# An antibody Fv against a DUF433 domain-containing protein

A phenylalanine sits on a short loop between two helices of this target, a DUF433 domain-containing protein from a Poribacteria bacterium. Acidic side chains line the helix that follows it, and a basic loop lies at another edge of the site.

Target sequence: MKKSMNKVNKMPKRTYKRVNLGKYIVADPYICHGKPTFKGTRKMVHCLIEAFESGFSIDELVDEAELPRAAIVEAIELAAKAVKKYYSVPYPKPKPIEEVIKEEAASSGGVTAGDKG

Starting Fv: VH: EVQLQESGPSLVKPSQTLSLTCSVTGDSVTRRFWSWIRKFPGNKLEYMGYITNSGSTNYHPSLKSRISITRDTSKNQYYLQLNSVTTEDTATYYCASSRYGVWGAGTTVTVSS VL: DIVLTQSPATLSVTPGDSVSLSCRASQSVHNVLHWYQQKSHESPRLLIKYAYTRESGIPSRFSGSGSGTDFTLSINSVETEDFGMYFCQQRRGKSATFGGGTKLEIK

Computed backbone of the complex, before any changes:
């Protein structure tokens, strides 16, 4: 048996850690190159998410992939968190409440008469 | 144990409607998704469509204008109707479970004048 | 449609030989690729699901590999009951497609 190649003998020390992503989903460095999969399978979460674009319903995915409905719901929630985490952009901080109140008072002094239905 | 059996005519004339029955035993037709597949002369397999546990259907786009899959829960059967057949619809027709783990024995249908 | 191309069309072997059957997809199917056997006068039988997972009751001499567009079914030490047709199938989309098949026959 030959020793597997180390990429660089002087590479920084790294650990390849399994990351638990929920009740049903794991990212294991030794399964599917570390892509998130459903635990105990090689079914990749991103492939399942892509299936919605192909027109699959959740019930069709439960049947096709042999996964609990809760696992599919967890995959959707994980995707939503990833969208928020990776694609949010910097935003201006909300003004302190004191500034908002001061600006409202300076701009109008009151509320216009109500609408008649 | 789930078993599937196709039945229907062995000969259909061009332009007519091909109608086949799949009888399901060992499971309810409403509990699972059920498919129709055909095998042409020359050993080419073609997915045709499926019916879901709720009765919704999915059809192969090339057949969408002429295919209908329905079910009868009281008889525990589901059905294939293929309209306006031609000689190119000559094939062995199979019913199968949605993940293709259980297949019927198949029924050969010839479309000929 | 995703086209699956199987090669060779026919493979003639002696029992005891080890063989590999190829299935190529026209676009990625990730690992949603399944293998079926059909012997003469029988219905198709599911062998391998998701590229490499053997169905219950399938002998360990059958194995699958590959991902994306290139997939292989391997049969180590072919037995006489293994002769027949082999089909690959993708189910990445709702409308499954099958390969054209490889006939495994006795030499």
């Amino acid at each position: 048996m030959k020793k597997s190649m180390n990429k660089v003998n002087k590479m920084p020390k790294r650990t390849y850690k399994r990351v638990n992503l929920g009740k049903y989903i794991v990212a294991d460095p030794y399964i599917c190159h570390g892509k998130p999969t459903f635990k105990g399978t090689r079914k990749m979460v991103h492939c399942l998410i892509e299936a919605f674009e192909s027109g699959f319903s959740i019930d069709e995915l439960v049947d096709e992939a042999e996964l609990p409905r809760a696992a599919i719901v967890e995959a959707i929630e994980l995707a939503a968190k990833a969208v928020k985490k990776y694609y949010s952009v910097p935003y201006p901080k909300p003004k302190p409440i004191e500034e908002v109140i001061k600006e409202e008072a300076a701009s109008s002094g009151g509320v216009t008469a109500g609408d008649k239905g | 144990e789930v078993q599937l059996q196709e039945s229907g005519p062995s000969l259909v004339k061009p332009s007519q409607t091909l109608s086949l029955t799949c009888s399901v035993t060992g499971d309810s037709v409403t509990r699972r998704f059920w498919s129709w597949i055909r095998k042409f002369p020359g050993n080419k397999l073609e997915y045709m469509g499926y019916i879901t546990n709720s009765g919704s259907t999915n059809y192969h786009p090339s057949l969408k204008s002429r295919i209908s899959i329905t079910r009868d829960t009281s008889k525990n059967q589901y059905y294939l109707q293929l309209n306006s057949v031609t000689t190119e619809d000559t094939a062995t027709y199979y019913c199968a479970s949605s993940r293709y783990g259980v297949w019927g024995a198949g029924t050969t249908v010839t479309v000929s004048s | 449609d995703i086209v699956l191309t199987q090669s060779p069309a026919t493979l003639s072997v002696t029992p005891g030989d080890s063989v590999s059957l190829s299935c190529r997809a026209s676009q990625s199917v990730h690992n949603v690729l399944h293998w079926y056997q059909q012997k003469s006068h029988e219905s198709p039988r599911l062998l391998i699901k998701y590229a490499y997972t053997r169905e219950s009751g399938i002998p360990s001499r059958f194995s699958g590999s590959g991902s994306g567009t290139d997939f292989t079914l391997s049969i180590n030490s072919v037995e006489t009951e293994d002769f027949g047709m082999y089909f690959c199938q993708q189910r990445r989309g709702k409308s499954a497609t099958f390969g054209g098949g490889t006939k495994l026959e006795i030499k």

Residues are numbered sequentially along each chain. Every structure and binding outcome here comes from prediction, and none has been measured.

## Light-chain CDR3 and the target's F56 loop

Do light-chain N31->D, R92->I and G93->K undermine the starting design's predicted binding? No, they build on it, and all three carry forward.

Light-chain K93 hydrogen-bonds to target S54, which glycine has no side chain to reach, and light-chain Y50 gains a hydrogen bond to target E64. Meanwhile, position 31 gives up its hydrogen bond to the backbone of target R42, and position 92 loses its salt bridge with target E50. The trade is favorable, though no single change can claim the credit.

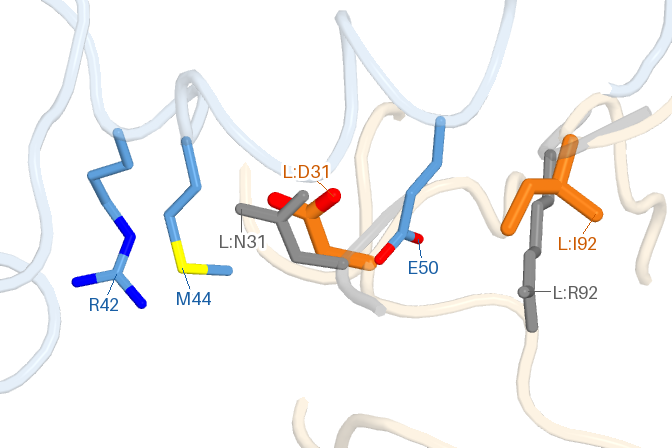
Light-chain R92->I and N31->D near target R42, M44 and E50, with old side chains in gray, new ones in orange and target residues in blue. Each close-up shows one of several predicted models, with close polar atoms joined by dashes; the text follows the consensus of the predictions, so the two can differ.

Can heavy-chain Y100->G and G101->E, with light-chain K94->R, be regarded as beneficial? No, they are predicted to be highly detrimental.

Light-chain R94 keeps the lysine's contacts with target G55, F56 and E60, and heavy-chain position 100 has no steady contact either way. Heavy-chain E101 puts a negative charge near target E66, but the contacts do not clearly explain so large a drop.

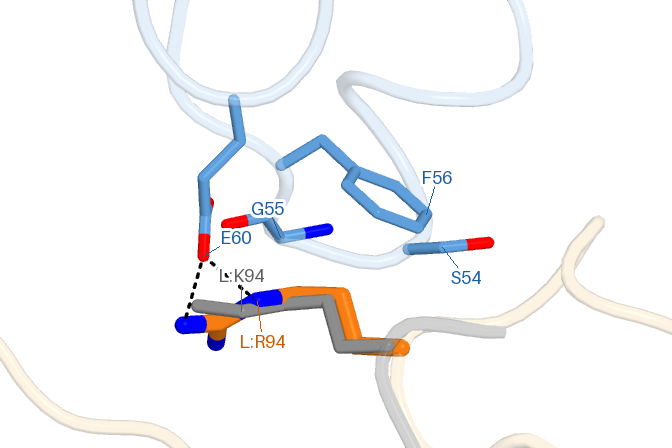
Light-chain K94->R beside target S54, G55, F56 and E60.

Do light-chain I92->L and K94->I tend to improve or spoil predicted binding? They spoil it badly.

The model finds no reliable placement for this design. Light-chain K94 lies against target G55 and F56, hydrogen-bonds to the G55 backbone and pairs with E60. Isoleucine offers neither that reach nor the charge, which may explain the loss, although the leucine could contribute.

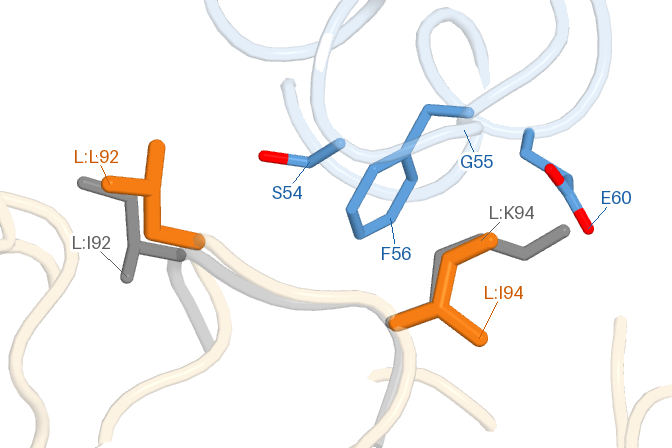
Light-chain K94->I and I92->L with target S54, G55, F56 and E60.

With light-chain V32->F, K94->R and S95->P, is the Fv expected to bind more tightly than the best design so far? Yes, more tightly, and these changes are kept.

Light-chain V32 only grazes target E64, whereas F32 rests against target K43, L48 and A65, a largely nonpolar patch that plausibly suits a ring. Light-chain R94 adds packing and a backbone hydrogen bond with target S54. Its neighbor P95 makes no steady contact but may stiffen the loop.

Light-chain Y50 spreads onto target A65 and E66, and I92 settles on target A51. The gains apparently outweigh weakened contacts between heavy-chain R99 and target D63 and E64, and the loss of light-chain Y50's recently gained hydrogen bond.

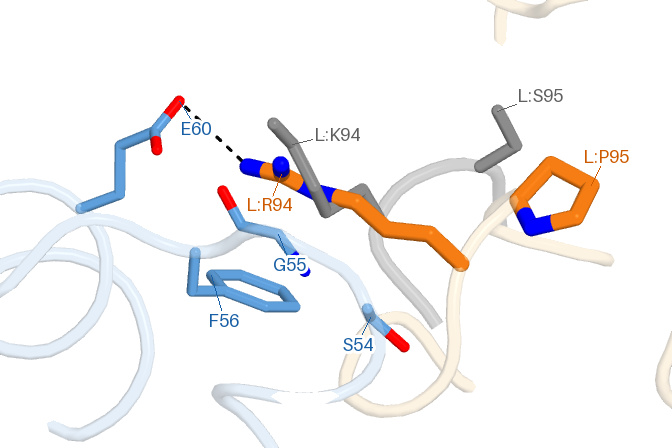
Light-chain K94->R and S95->P beside target S54, G55, F56 and E60.

## The acidic helix and its neighbors

Is predicted binding enhanced by heavy-chain F33->I, N58->I and R99->Q? No, it is diminished.

Heavy-chain I33 still lies against target E60 and D63, and position 58 still only brushes E60. Heavy-chain Q99 leaves target E66 for D63 and E64, removing a positive charge from an acidic neighborhood. That may be costly, as may the loss of heavy-chain Y50's packing on target E60 and light-chain R94's hydrogen bond to target S54.

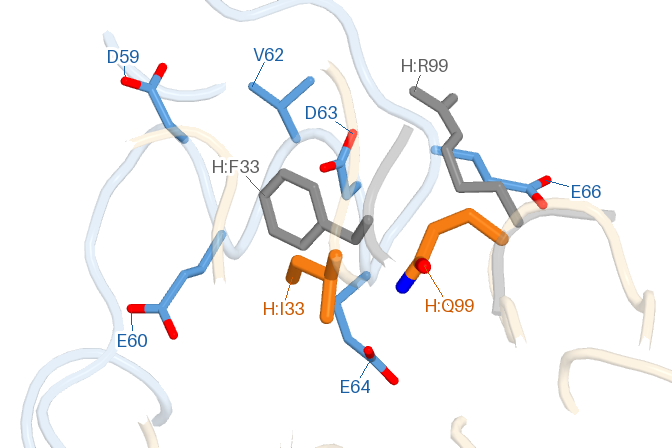
Heavy-chain R99->Q and F33->I near target D59, E60, D63, E64 and E66.

Do light-chain I92->F, R94->K and A96->S undermine the best design so far? No, this design keeps pace in the predictions, but it is not adopted.

Light-chain K94 reproduces the arginine's contacts, and position 96 stays out of steady contact. Light-chain F92 covers target E50 as well as A51, while F32 shifts from target K43 and L48 toward E64. Gains and losses seem to cancel.

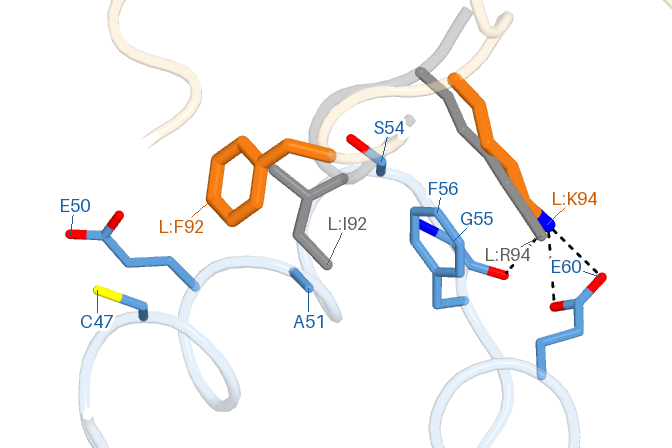
Light-chain R94->K and I92->F beside target E50, A51, S54, F56 and E60.

Are heavy-chain N58->D and light-chain F32->K beneficial for engaging the target? No, they are computed to be severely detrimental.

No dependable pose emerges. Judging from the earlier structure, light-chain K32 would put a charge against target L48 and A65, close to the positive K43. Heavy-chain D58 would bring an acid near target E60. Either mismatch could be responsible.

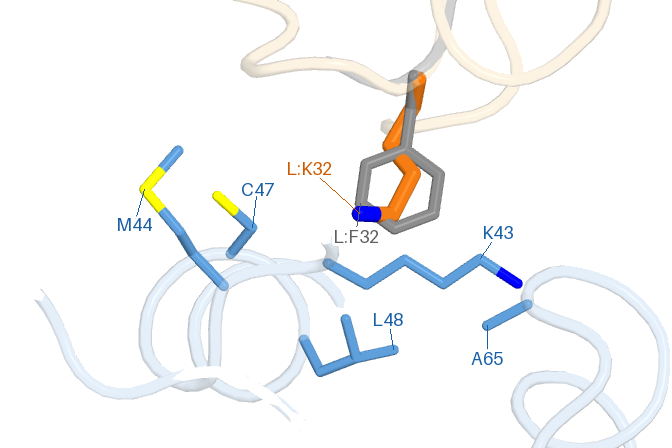
Light-chain F32->K, laid onto the earlier design's pose, with target K43, C47, L48 and A65.

What about heavy-chain R99->I with light-chain Y50->N and R94->N: do they improve or spoil binding? They are expected to spoil it greatly.

The complex cannot be modelled with confidence. The changes remove heavy-chain R99 from target E66, the light-chain ring that spans target K43, A65 and E66, and light-chain R94's salt bridge with target E60. With so much gone, the blame cannot be divided.

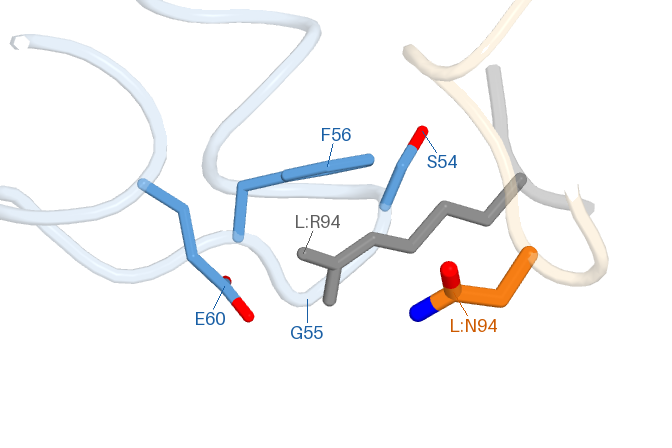
Light-chain R94->N with target S54, G55, F56 and E60.

## Light-chain CDR2 between target K43 and E66

Does a design with light-chain K49->P and Y50->R bind more tightly than the best design so far? No, far less tightly, according to the prediction.

Light-chain P49 loses the lysine's salt bridge with target E66. Light-chain R50 forms its own, but sits near the like-charged target K43 and lacks the tyrosine's contacts with A65 and the E64 backbone. A neutral ring probably fits better between opposite charges, though proline may also distort the framework.

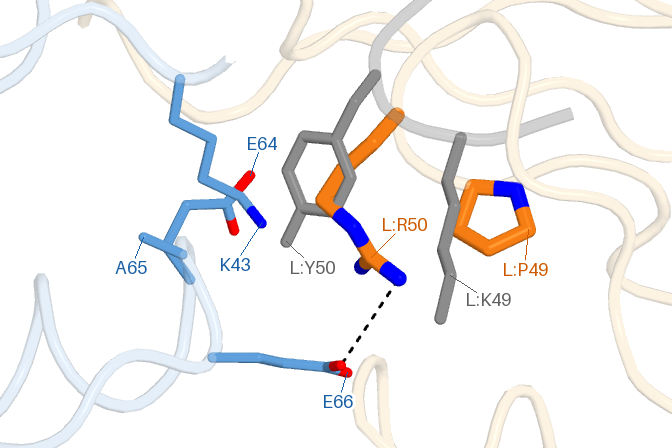
Light-chain Y50->R and K49->P beside target K43, E64, A65 and E66.

Is binding enhanced by heavy-chain R99->W with light-chain Y50->V and I92->L? No, predicted binding is sharply diminished.

The placement is too uncertain to read contacts from. Tryptophan removes the heavy-chain charge near target E66, and valine is probably too short to span the tyrosine's site. Light-chain L92 has again appeared in a design with no settled pose, though never on its own.

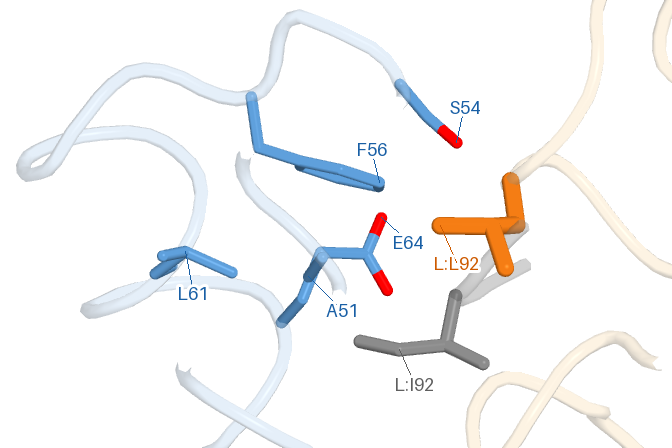
Light-chain I92->L with target A51, S54, F56, L61 and E64.

Do heavy-chain Y50->K and light-chain Y50->L and Y52->D undermine the best design so far? Yes, they weaken its predicted binding.

Heavy-chain K50 turns a hydrogen bond with target E60 into a salt bridge. However, light-chain L50 only skims the tyrosine's former partners, and D52 loses the packing and backbone hydrogen bond at target R42. The new charge pair seemingly cannot repay the loss of the light-chain rings.

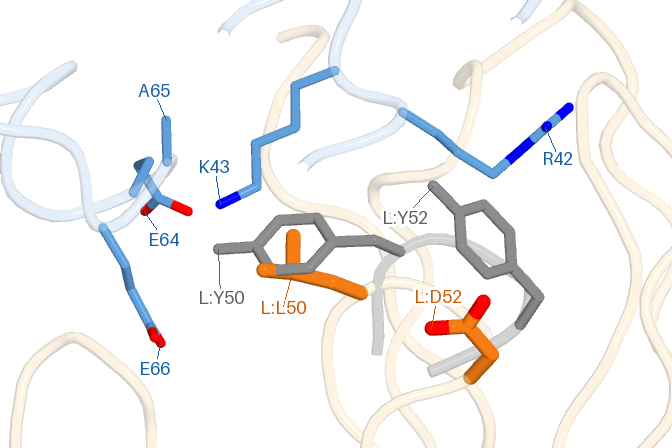
Light-chain Y50->L and Y52->D near target R42, K43, E64, A65 and E66.

## The CDR3 loops and surrounding contacts

Can light-chain I92->F and K93->T be regarded as beneficial? No, the prediction finds them strongly detrimental.

In the best design so far, light-chain K93 forms a salt bridge with target E50, whereas T93 merely brushes target S54. Light-chain F92 lies on target E50 and A51, and F32 slips off target K43 and L48. Both of those shifts occur in the earlier F92 design that keeps pace, so the missing lysine is the likelier cause.

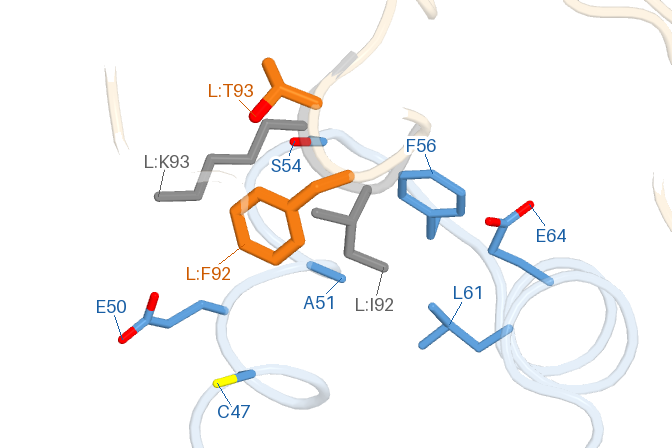
Light-chain I92->F and K93->T near target E50, A51, S54 and F56.

Do heavy-chain Y100->G and G101->E, with no other change, tend to improve or spoil binding? They are predicted to improve it, and both carry forward.

Heavy-chain position 100 still has no steady contact, and E101 sits near the like-charged target E66. The benefit may be indirect, through a reshaped loop: heavy-chain R99 regains its hydrogen bond to the target D63 backbone, and light-chain Y50 gains one to target E66. The same pair fares very poorly earlier, before light-chain F32 and P95 are present, so its effect appears to depend on context.

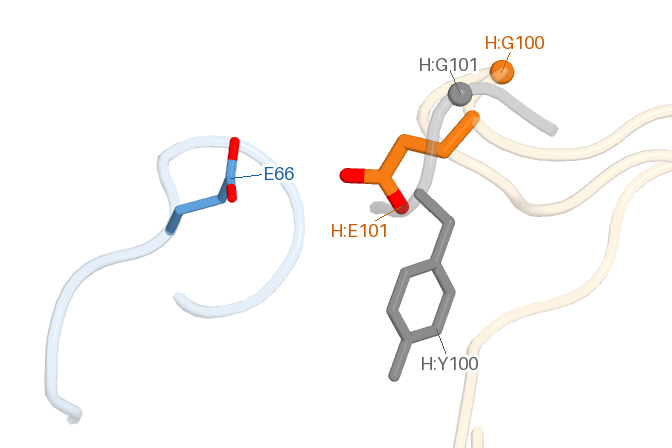
Heavy-chain G101->E and Y100->G near target E66.

With light-chain Y50->D, Y52->H and R94->E, is the Fv expected to bind more tightly than the best design so far? No, much less tightly.

Light-chain D50 pairs with target K43 but crowds the acidic E64 and E66, and H52 scarcely reaches target R42. Light-chain E94 loses the salt bridge with target E60 and most of its hold on the F56 loop, while K93 parts from target E50. These acids seem poorly matched to an already acidic surface.

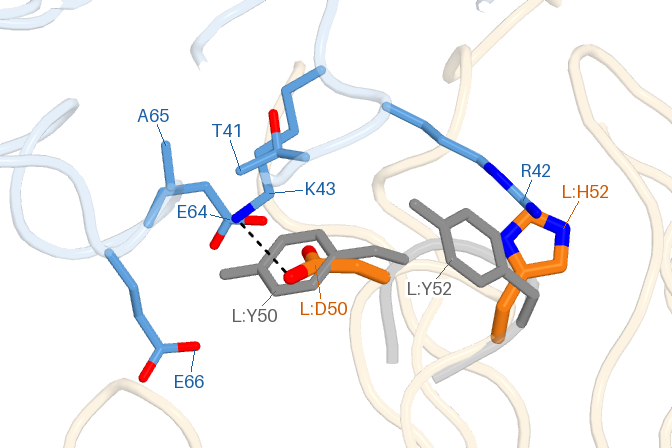
Light-chain Y50->D and Y52->H beside target R42, K43, E64 and E66.

Is predicted binding enhanced by light-chain I92->R and R94->K? No, it is greatly diminished.

Light-chain R92 restores its salt bridge with target E50, while K94 keeps target E60 but loses S54. Across the site, light-chain D31 loses the salt bridge it has developed with target R42, Y52 loses its hydrogen bond there, and F32 leaves target K43. Since an earlier design tolerates K94, R92 is the stronger suspect, perhaps shifting the light chain as it reaches for E50.

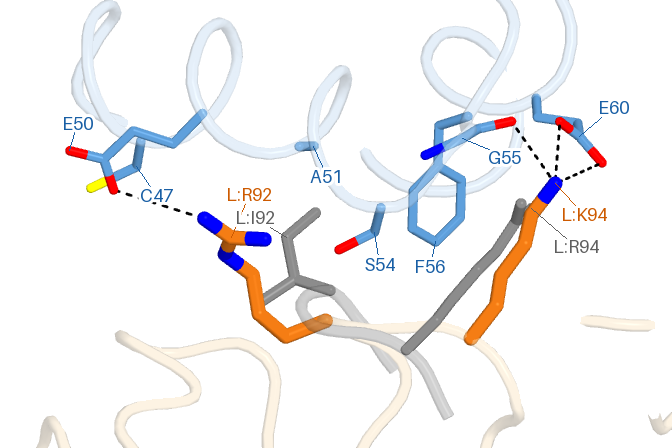
Light-chain R94->K and I92->R near target E50, A51, S54, F56 and E60.

Do heavy-chain Y50->H and light-chain F32->W and K49->N undermine the best design so far? Yes, they lower its predicted binding.

Light-chain W32 extends its packing to target C47 and E64, but N49 loses the salt bridge with target E66. Heavy-chain H50 keeps the hydrogen bond to target E60 without the packing. Heavy-chain S98 also lets go of target D63, and the light-chain tyrosines at 50 and 52 lose contacts. The larger ring evidently does not compensate.

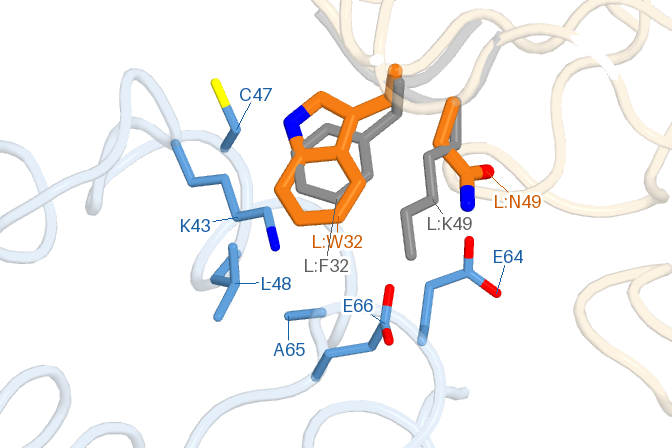
Light-chain F32->W and K49->N beside target K43, C47, L48, A65 and E66.

## What this target wants from a binder

The best design overall combines heavy-chain Y100->G and G101->E with light-chain N31->D, V32->F, R92->I, G93->K, K94->R and S95->P. It is predicted to bind far better than the starting Fv, with a confidently modelled interface.

Final Fv: VH: EVQLQESGPSLVKPSQTLSLTCSVTGDSVTRRFWSWIRKFPGNKLEYMGYITNSGSTNYHPSLKSRISITRDTSKNQYYLQLNSVTTEDTATYYCASSRGEVWGAGTTVTVSS VL: DIVLTQSPATLSVTPGDSVSLSCRASQSVHDFLHWYQQKSHESPRLLIKYAYTRESGIPSRFSGSGSGTDFTLSINSVETEDFGMYFCQQRIKRPATFGGGTKLEIK

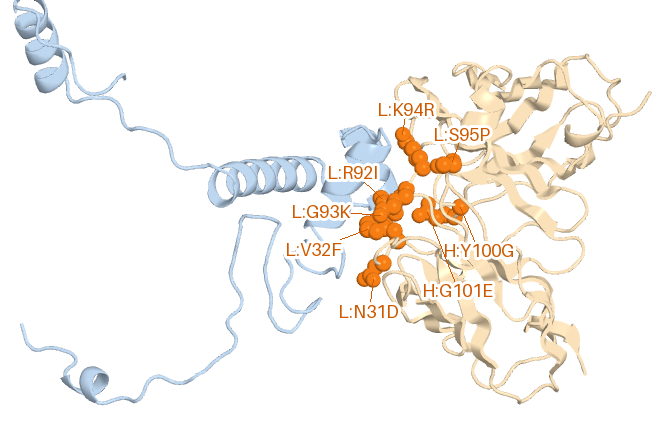
The final complex, with the target in pale blue, the binder in pale orange and side chains that differ from the start as orange spheres.

The predictions favor long, positive side chains facing the target's acids. Light-chain K93 meets target E50, R91 meets E64 and K49 meets E66. Light-chain arginine or lysine at 94 lies along target F56 and pairs with E60, and heavy-chain R99 engages target D63 and E66.

They also favor rings for packing: light-chain F32 on target K43, L48 and A65, Y50 between target K43 and E66, and Y52 on target R42, which also pairs with light-chain D31. Heavy-chain F33 and Y50 cover the acidic helix around target E60. Light-chain position 92 seems to suit isoleucine or phenylalanine over target A51.

The predictions argue against a charge at light-chain 32, 50 or 92, leucine at 92, and short or acidic residues at 93 or 94. Because the changes come in groups, these preferences are inferences. Even so, a new salt bridge repeatedly fails to make up for the packing and hydrogen bonds lost alongside it.